# Mutating a minibinder against an Actinomycetota SCP2 domain-containing protein

The target, an SCP2 domain-containing protein: MGVGCPQPEVAVARSRLPPLPDRSRRMVPDVGRIYADAEQLREVFSEMFETVADDERMGGLVAQQMVINFRLHDPGADIWVDGRARPVVTTFEPIGIDATLTADLSADSMHELLLGTLPLGKAVLFRKLKVSGSTSRALKLEPLLHACQAVYPGIADRRL

The starting 78-residue minibinder: SSSEKKRLTRRLLREIERLIKRAARKYPGNEEVQEQYDFYKQILKEIEDEDDEDEALFLASFLLDSVREYIRKVERAA

Folding the sequences together gives this model.
């Protein structure tokens, strides 16, 4: 019985294939709609954090000796904000100490928070923003958020 | 002192609760406002359960400022 037909290989592609899993959301790696890639995100956020590094509202971070780790996805980025002194120092790599607060969110949600189109409360209630520890610790982000909101729209307009 | 921090925190939490209740009643049909006040109510309850007295006082003070600022923002938009 000659089985020289490659239909078994084609049959793997036939109706026995599951419908494309919702990997259409993943056929392009989960790249958010706002930032073209992680490099653009880092350029935007680097300028933003440098601009607010010595903002008076950073005193709230210093008073709490905060080290914040933002874990963004789509595109991915790990951002460390060392708020133990002014000017606050921001890096895109671990800084050798534990974060006092970790915040997990998509890059698109971070963009919306920074524009003010996504209120912090809504972000937390609908789990678009997850913080380490109790939910109340999200309030500790407000000084940084408010300082960044003052400059981010202009930066985003130029770079995005 | 510990007793003083606890008393101040309770005073702040009572004021916050009063403000949230009043504000929530003023805009009963505004879904965005109600969601924000629900968030504040959740935070208020978490602060009540916070064992670290310095943390509780800090969060209560922070929440009061946040609630007052939000109310002013909502009032200006009305």

The site was mostly helical, with hydrophobic target residues V124, L125, F126 and L139 alongside polar T135 and S136 and charged R137, K140 and E142. The binder met it with its second helix (E35, F39, I43, E46) and its third (E55, F58, L59, F62, L63, S66). All structures and binding changes here were computed, and none was checked by measurement. Each candidate was made from, and compared with, the best design so far, called the parent sequence.

## Candidate 1

With Q to S at position 42 and E to A at position 55, predicted binding strength shrank sharply, and no reliable pose emerged. Binder Q42 had only grazed the target, whereas E55 had formed salt bridges with target R137 and K140. Losing that charge pairing was the likelier cause.

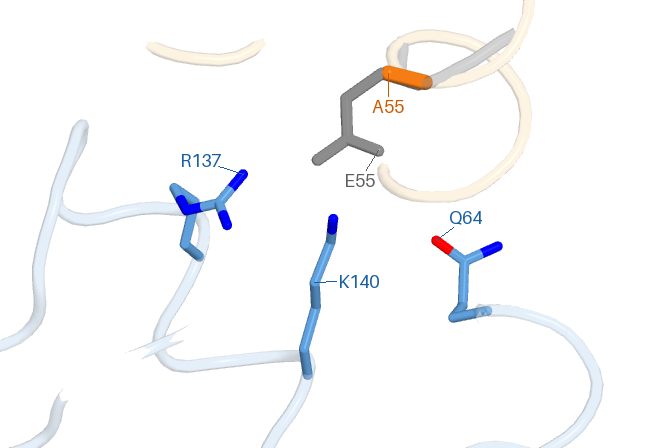
E to A at 55 on the parent's pose near target R137 and K140, with the old side chain gray, the new orange and the target blue. These views use one predicted model apiece and draw its polar contacts as dashes; the discussion ignores those that don't recur across predictions.

## Candidate 2

The model said that I to A at position 43 left the interface about as strong. Isoleucine had rested against target T135, S136 and L139, while alanine reached only S136. Nearby contacts shifted, including a new hydrogen bond from binder E46 to target S136, which may have compensated. The parent sequence stayed.

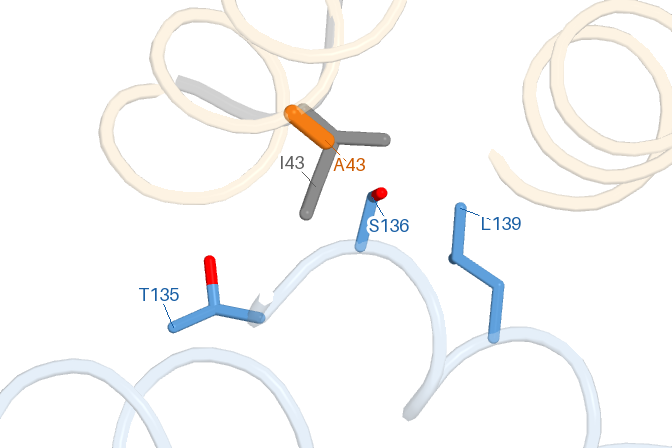
I to A at 43, with target T135, S136 and L139.

## Candidate 3

Carrying E to L at position 32, the binder matched the parent sequence in predicted binding, and the mutation was not kept. Glutamate had merely brushed target P119, and leucine found no lasting partner, suggesting that this position contributed little.

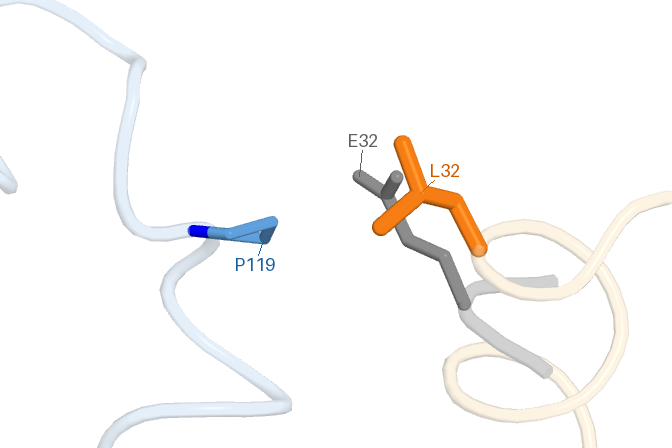
E to L at 32, with target P119.

## Candidate 4

After Y replaced F at position 62, predicted binding was far worse. Phenylalanine had lain against target P143, but the tyrosine variant had no convincing placement. Tyrosine adds only a hydroxyl, so the spot may have lacked room for it or a hydrogen-bond partner.

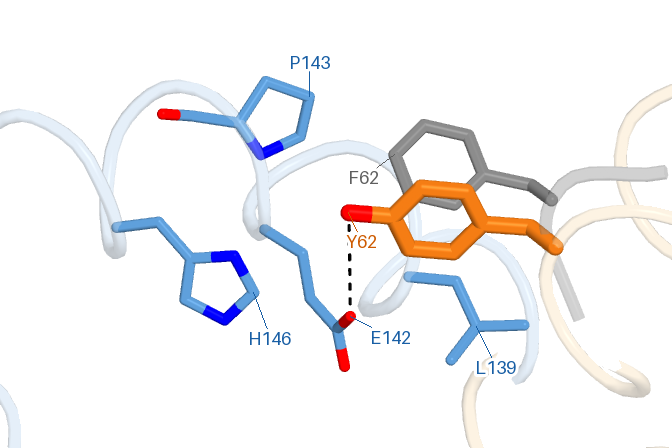
F to Y at 62, with target L139, E142, P143 and H146.

## Candidate 5

For the variant with E to W at position 55 and F to Y at position 62, predicted binding fell steeply, leaving the pose uncertain. Tryptophan could not keep the salt bridges to target R137 and K140, but tyrosine alone had already been very damaging, so this revealed little about position 55.

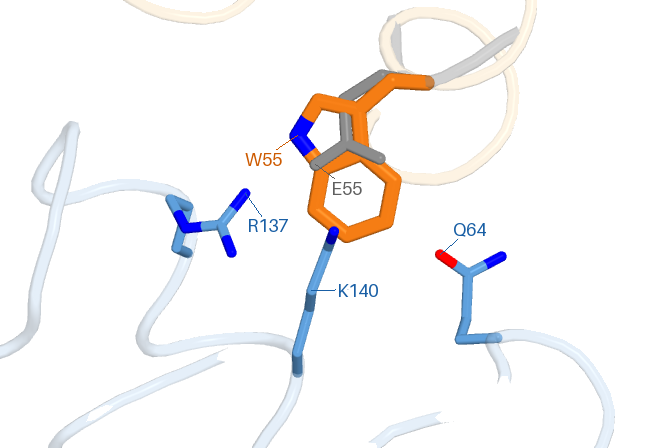
E to W at 55 on the parent's pose, with target R137 and K140.

## Candidate 6

In the model, E to K at position 35 with L to F at position 59 greatly weakened the interface, and no dependable pose remained. Binder E35 had leaned on target F126, and L59 on target S136 and K140. Either the charge reversal or crowding by the ring could have been responsible.

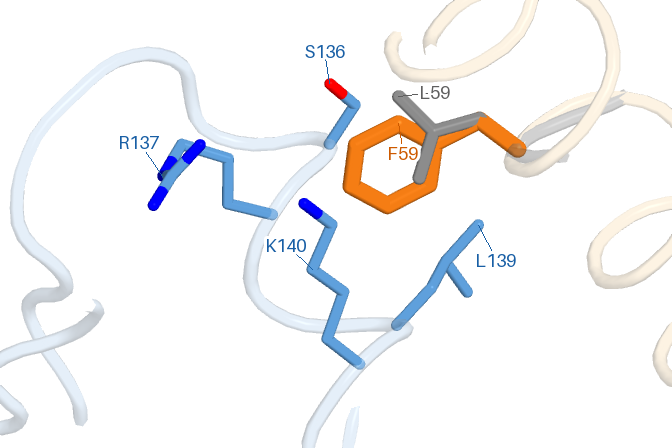
L to F at 59 on the parent's pose, with target S136, L139 and K140.

## Candidate 7

Carrying F to Q at position 58 and L to K at position 59, the binder had a much weaker predicted interaction and no settled placement. F58 had contacted target Q64 and K140, and L59 target S136 and K140. The mutations probably stripped nonpolar cover from that lysine's stem while putting a like charge nearby.

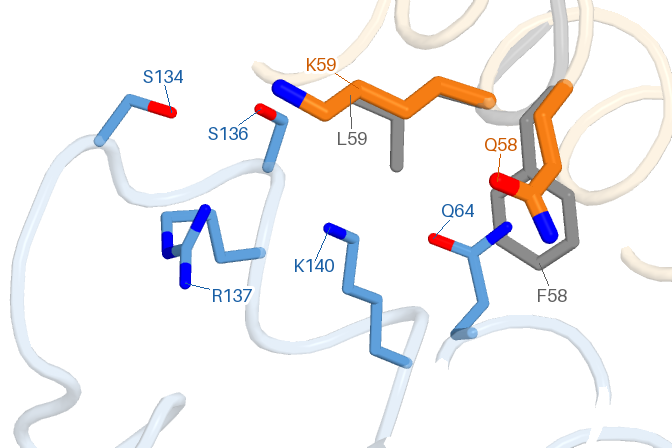
F to Q at 58 and L to K at 59 on the parent's pose, with target Q64, S136 and K140.

## Candidate 8

Binding after F to L at position 39 and I to E at position 43 was predicted to be far worse, with an uncertain pose. Binder F39 had spanned target G121, V124, L125 and L139. Leucine may have underfilled that patch, or glutamate may have brought unwelcome charge beside target L139.

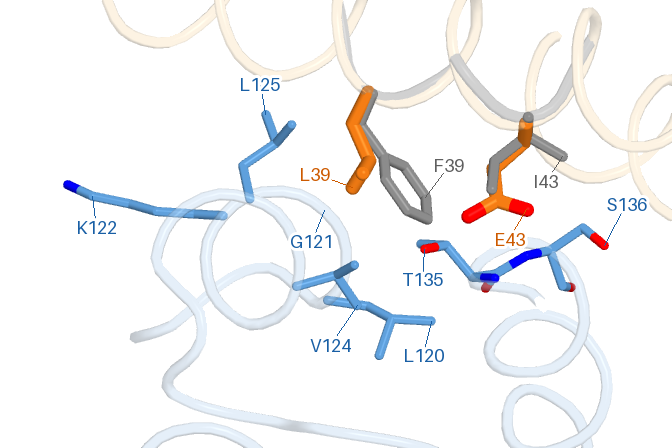
F to L at 39 and I to E at 43 on the parent's pose, with target V124, L125, T135 and S136.

## Candidate 9

With L to K at position 63 and E to P at position 69, computed binding dropped heavily and lacked a trustworthy pose. Binder L63 had sat against target L139, a poor partner for a charge. E69 had scarcely reached target H146, but proline could have disrupted the third helix, so either mutation might have sufficed.

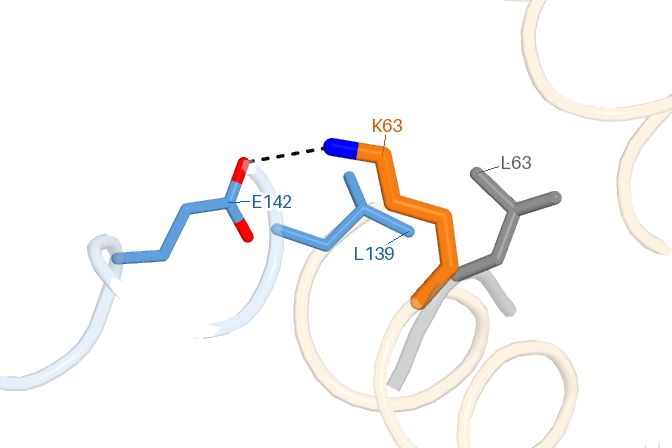
L to K at 63, with target L139 and E142.

## Candidate 10

The model indicated that F to Y at position 58 with L to Q at position 59 severely weakened the interface, leaving no clear placement. Both original side chains had lain against target K140. As in candidate 7, making this pair more polar seemed costly, here even without added charge.

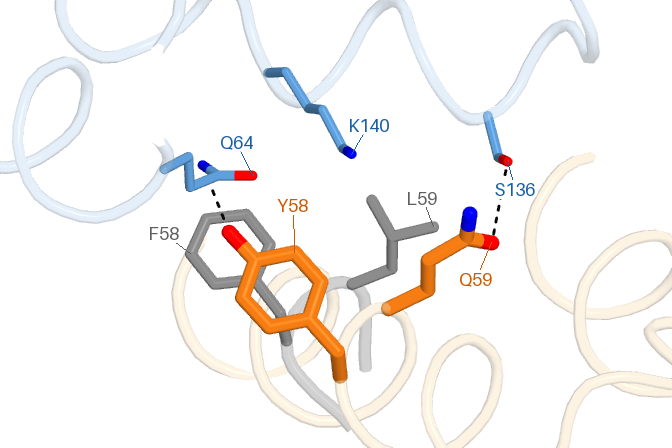
F to Y at 58 and L to Q at 59, with target Q64, S136 and K140.

## Candidate 11

Carrying F to D at position 39, the binder was predicted to interact far more weakly, without a credible pose. This single mutation exchanged the ring covering target G121, V124, L125 and L139 for a short carboxylate. It presumably lost hydrophobic contact and offered a charge that was costly to bury.

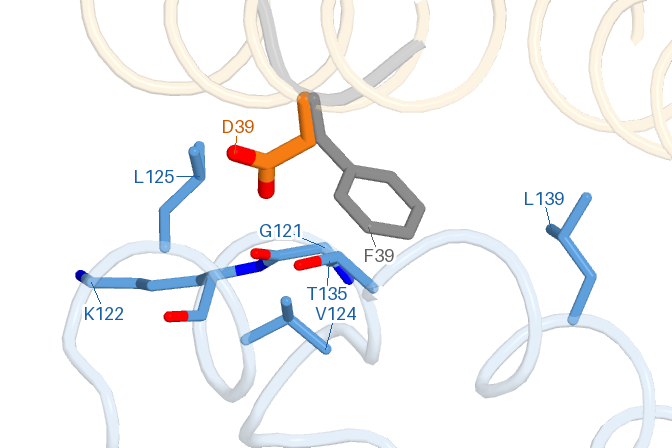
F to D at 39 on the parent's pose, with target G121, V124, L125 and L139.

## Candidate 12

After Q to H at position 36 and E to Q at position 55, predicted binding was much worse and the placement doubtful. Binder Q36 had only skimmed target P119, G121 and K122. Glutamine at 55 kept glutamate's shape without its charge, again implicating the salt bridges, although histidine could have contributed.

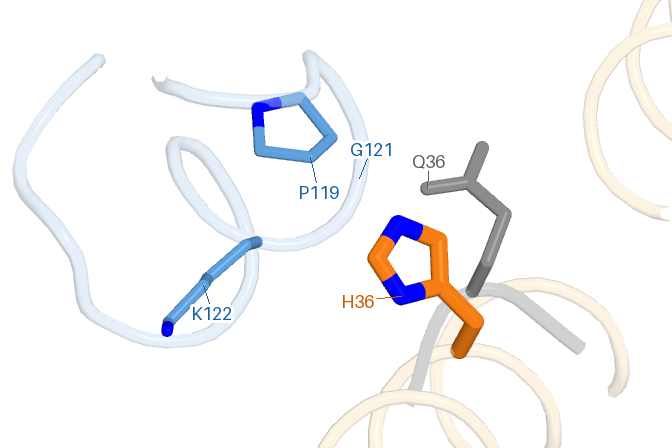
Q to H at 36, with target P119, G121 and K122.

## Candidate 13

For the variant with I to A at position 43 and L to I at position 63, predicted binding shrank, and the pose was unreliable. Both original residues had touched target L139. Alanine alone had been tolerated, which pointed to position 63, alone or in combination. Isoleucine branches closer to the backbone and may have fitted less well.

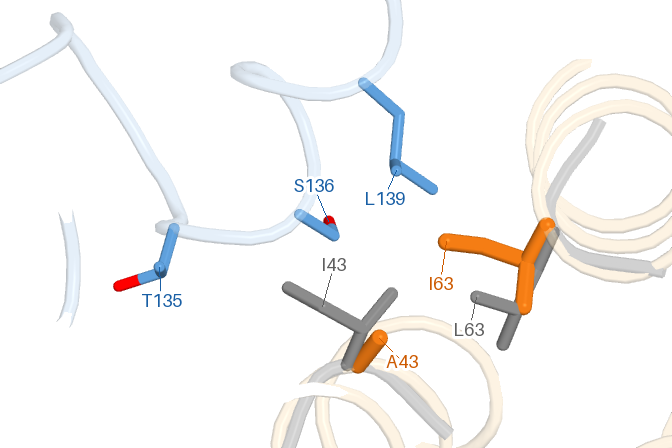
I to A at 43 and L to I at 63 on the parent's pose, with target T135, S136 and L139.

## Candidate 14

The model said that L to E at position 59 with L to Y at position 63 weakened the interface drastically, yielding no firm pose. The leucines had covered target S136, L139 and K140. Any attraction between glutamate and that lysine apparently did not offset disturbing this nonpolar pair.

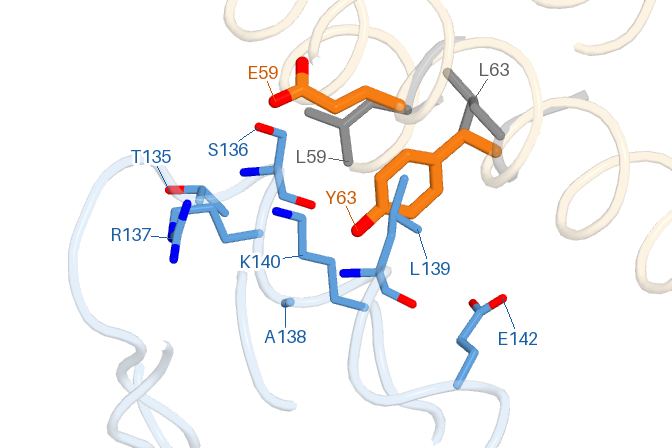
L to E at 59 and L to Y at 63 on the parent's pose, with target S136, L139 and K140.

## Candidate 15

Carrying E to Q at position 46 and F to W at position 62, the binder had a far weaker computed interaction and could not be placed with confidence. E46 had hydrogen-bonded to target T135 and to the backbone there and at S136. Neutralizing it may have hurt, as may putting a larger ring beside target P143.

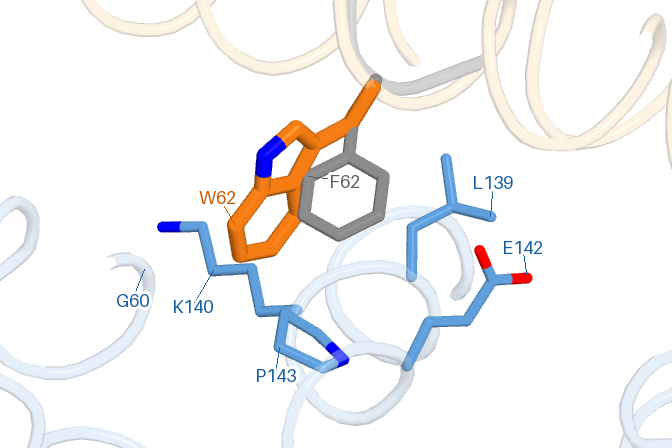
F to W at 62, with target L139, K140 and P143.

## Candidate 16

Binding after E to D at position 46 and E to K at position 69 was predicted to be better, and this became the parent sequence. The shorter aspartate lost glutamate's hydrogen bonds and only grazed target T135 and S136, while lysine lost the faint contact with target H146. The contacts did not explain the gain, and neither mutation was tested alone.

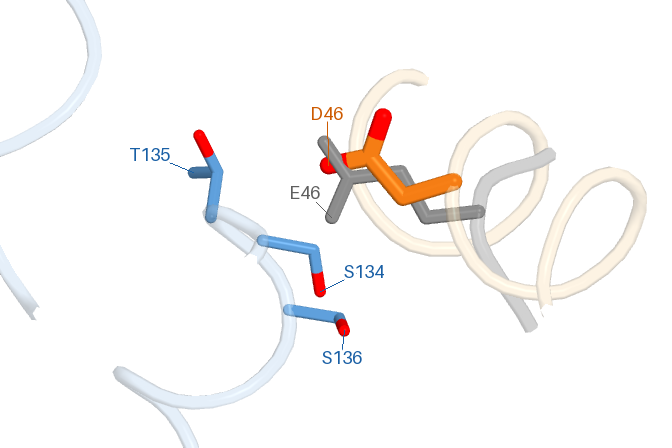
E to D at 46, with target S134, T135 and S136.

## Candidate 17

With E to K at position 32 and I to K at position 43, predicted binding declined sharply, and no secure pose was found. Binder E32 had no persistent target contact in this parent sequence. The likelier culprit was lysine at 43, which put charge where isoleucine had met target T135, S136 and L139.

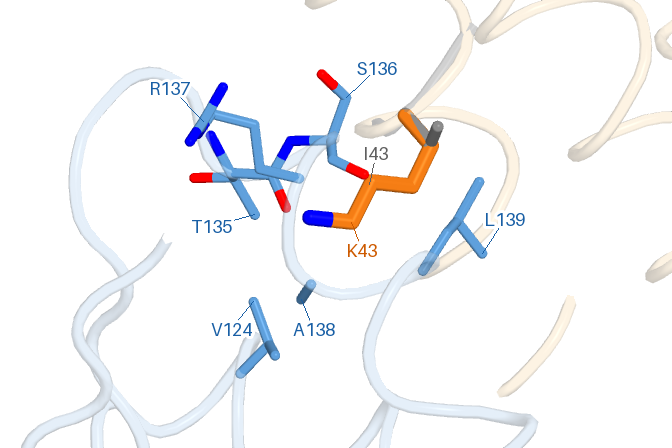
I to K at 43 on the parent's pose, with target T135, S136 and L139.

## Candidate 18

In the model, F to L at position 62 greatly strengthened the interface, and the mutation was carried forward. In this parent sequence, phenylalanine had contacted target L139 and P143, whereas leucine lay against L139 and K140. Together with the tyrosine and tryptophan results, this suggested that a smaller aliphatic side chain fitted better than a ring.

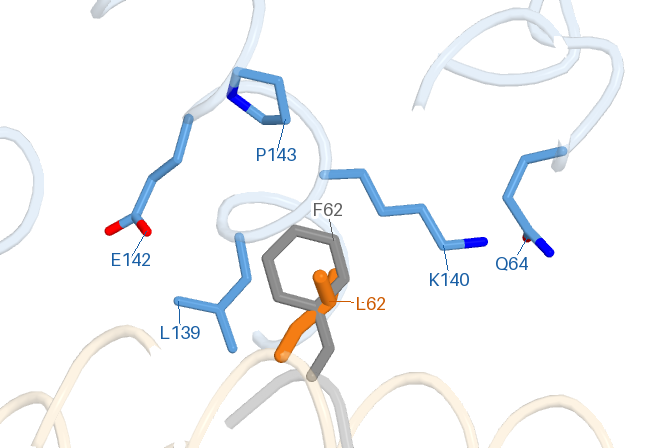
F to L at 62, with target L139, K140 and P143.

## Candidate 19

Carrying I to A at position 43 and A to D at position 77, the binder formed a stronger predicted interaction, and both mutations were kept. Alanine again touched only target S136. Binder F39 now also reached target T135, while D46 contacted S134 and hydrogen-bonded to the T135 backbone, so the smaller residue may have let the helix settle closer.

Position 77 made no lasting target contact before or after. Still, alanine at 43 had been neutral in the starting design, so the gain could not be assigned to it alone.

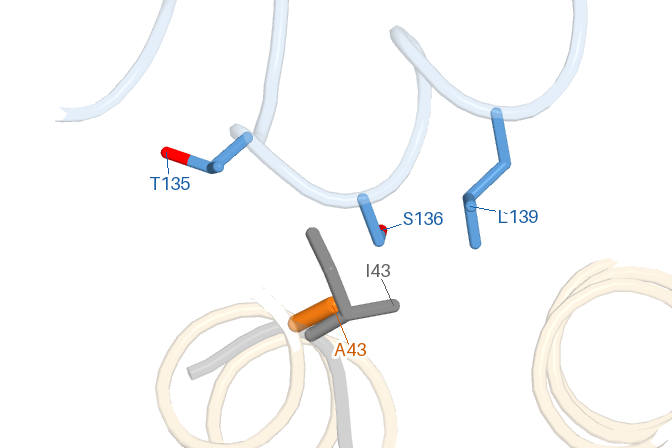
I to A at 43, with target T135, S136 and L139.

## The resulting design

Candidate 19 was the best overall, with a confidently modelled interface and far better predicted binding than the start. It carried A43, D46, L62, K69 and D77.

Its sequence: SSSEKKRLTRRLLREIERLIKRAARKYPGNEEVQEQYDFYKQALKDIEDEDDEDEALFLASLLLDSVRKYIRKVERDA

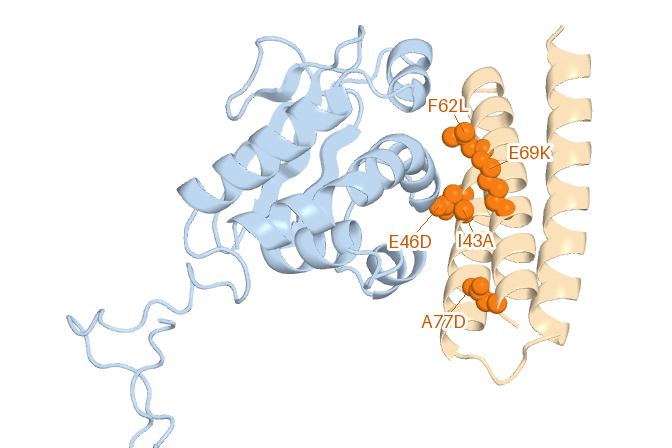
The final complex, with the target pale blue, the binder pale orange and the mutated side chains as orange spheres.

## What the target wanted

The predictions favored a hydrophobic center, with binder F39 over target G121, V124, L125 and L139, and binder F58, L59, L62 and L63 around target L139 and K140. The clearest single-mutation evidence was for leucine over phenylalanine, and phenylalanine over tyrosine, at 62, and against aspartate at 39. Position 43 accepted a small nonpolar residue.

Around that center, the favored design had acidic E55 paired with target R137 and K140, and D46 accepting hydrogen bonds from the target backbone at T135 and S136. Binder S66 hydrogen-bonded to target E142, and binder E35 rested against target K122 and F126.

The predictions discouraged removing the charge at 55, adding charge at 43, putting polar or bulkier residues at 58, 59 and 63, and placing proline within the third helix. Those warnings came from paired mutations, so they were less certain for any one position.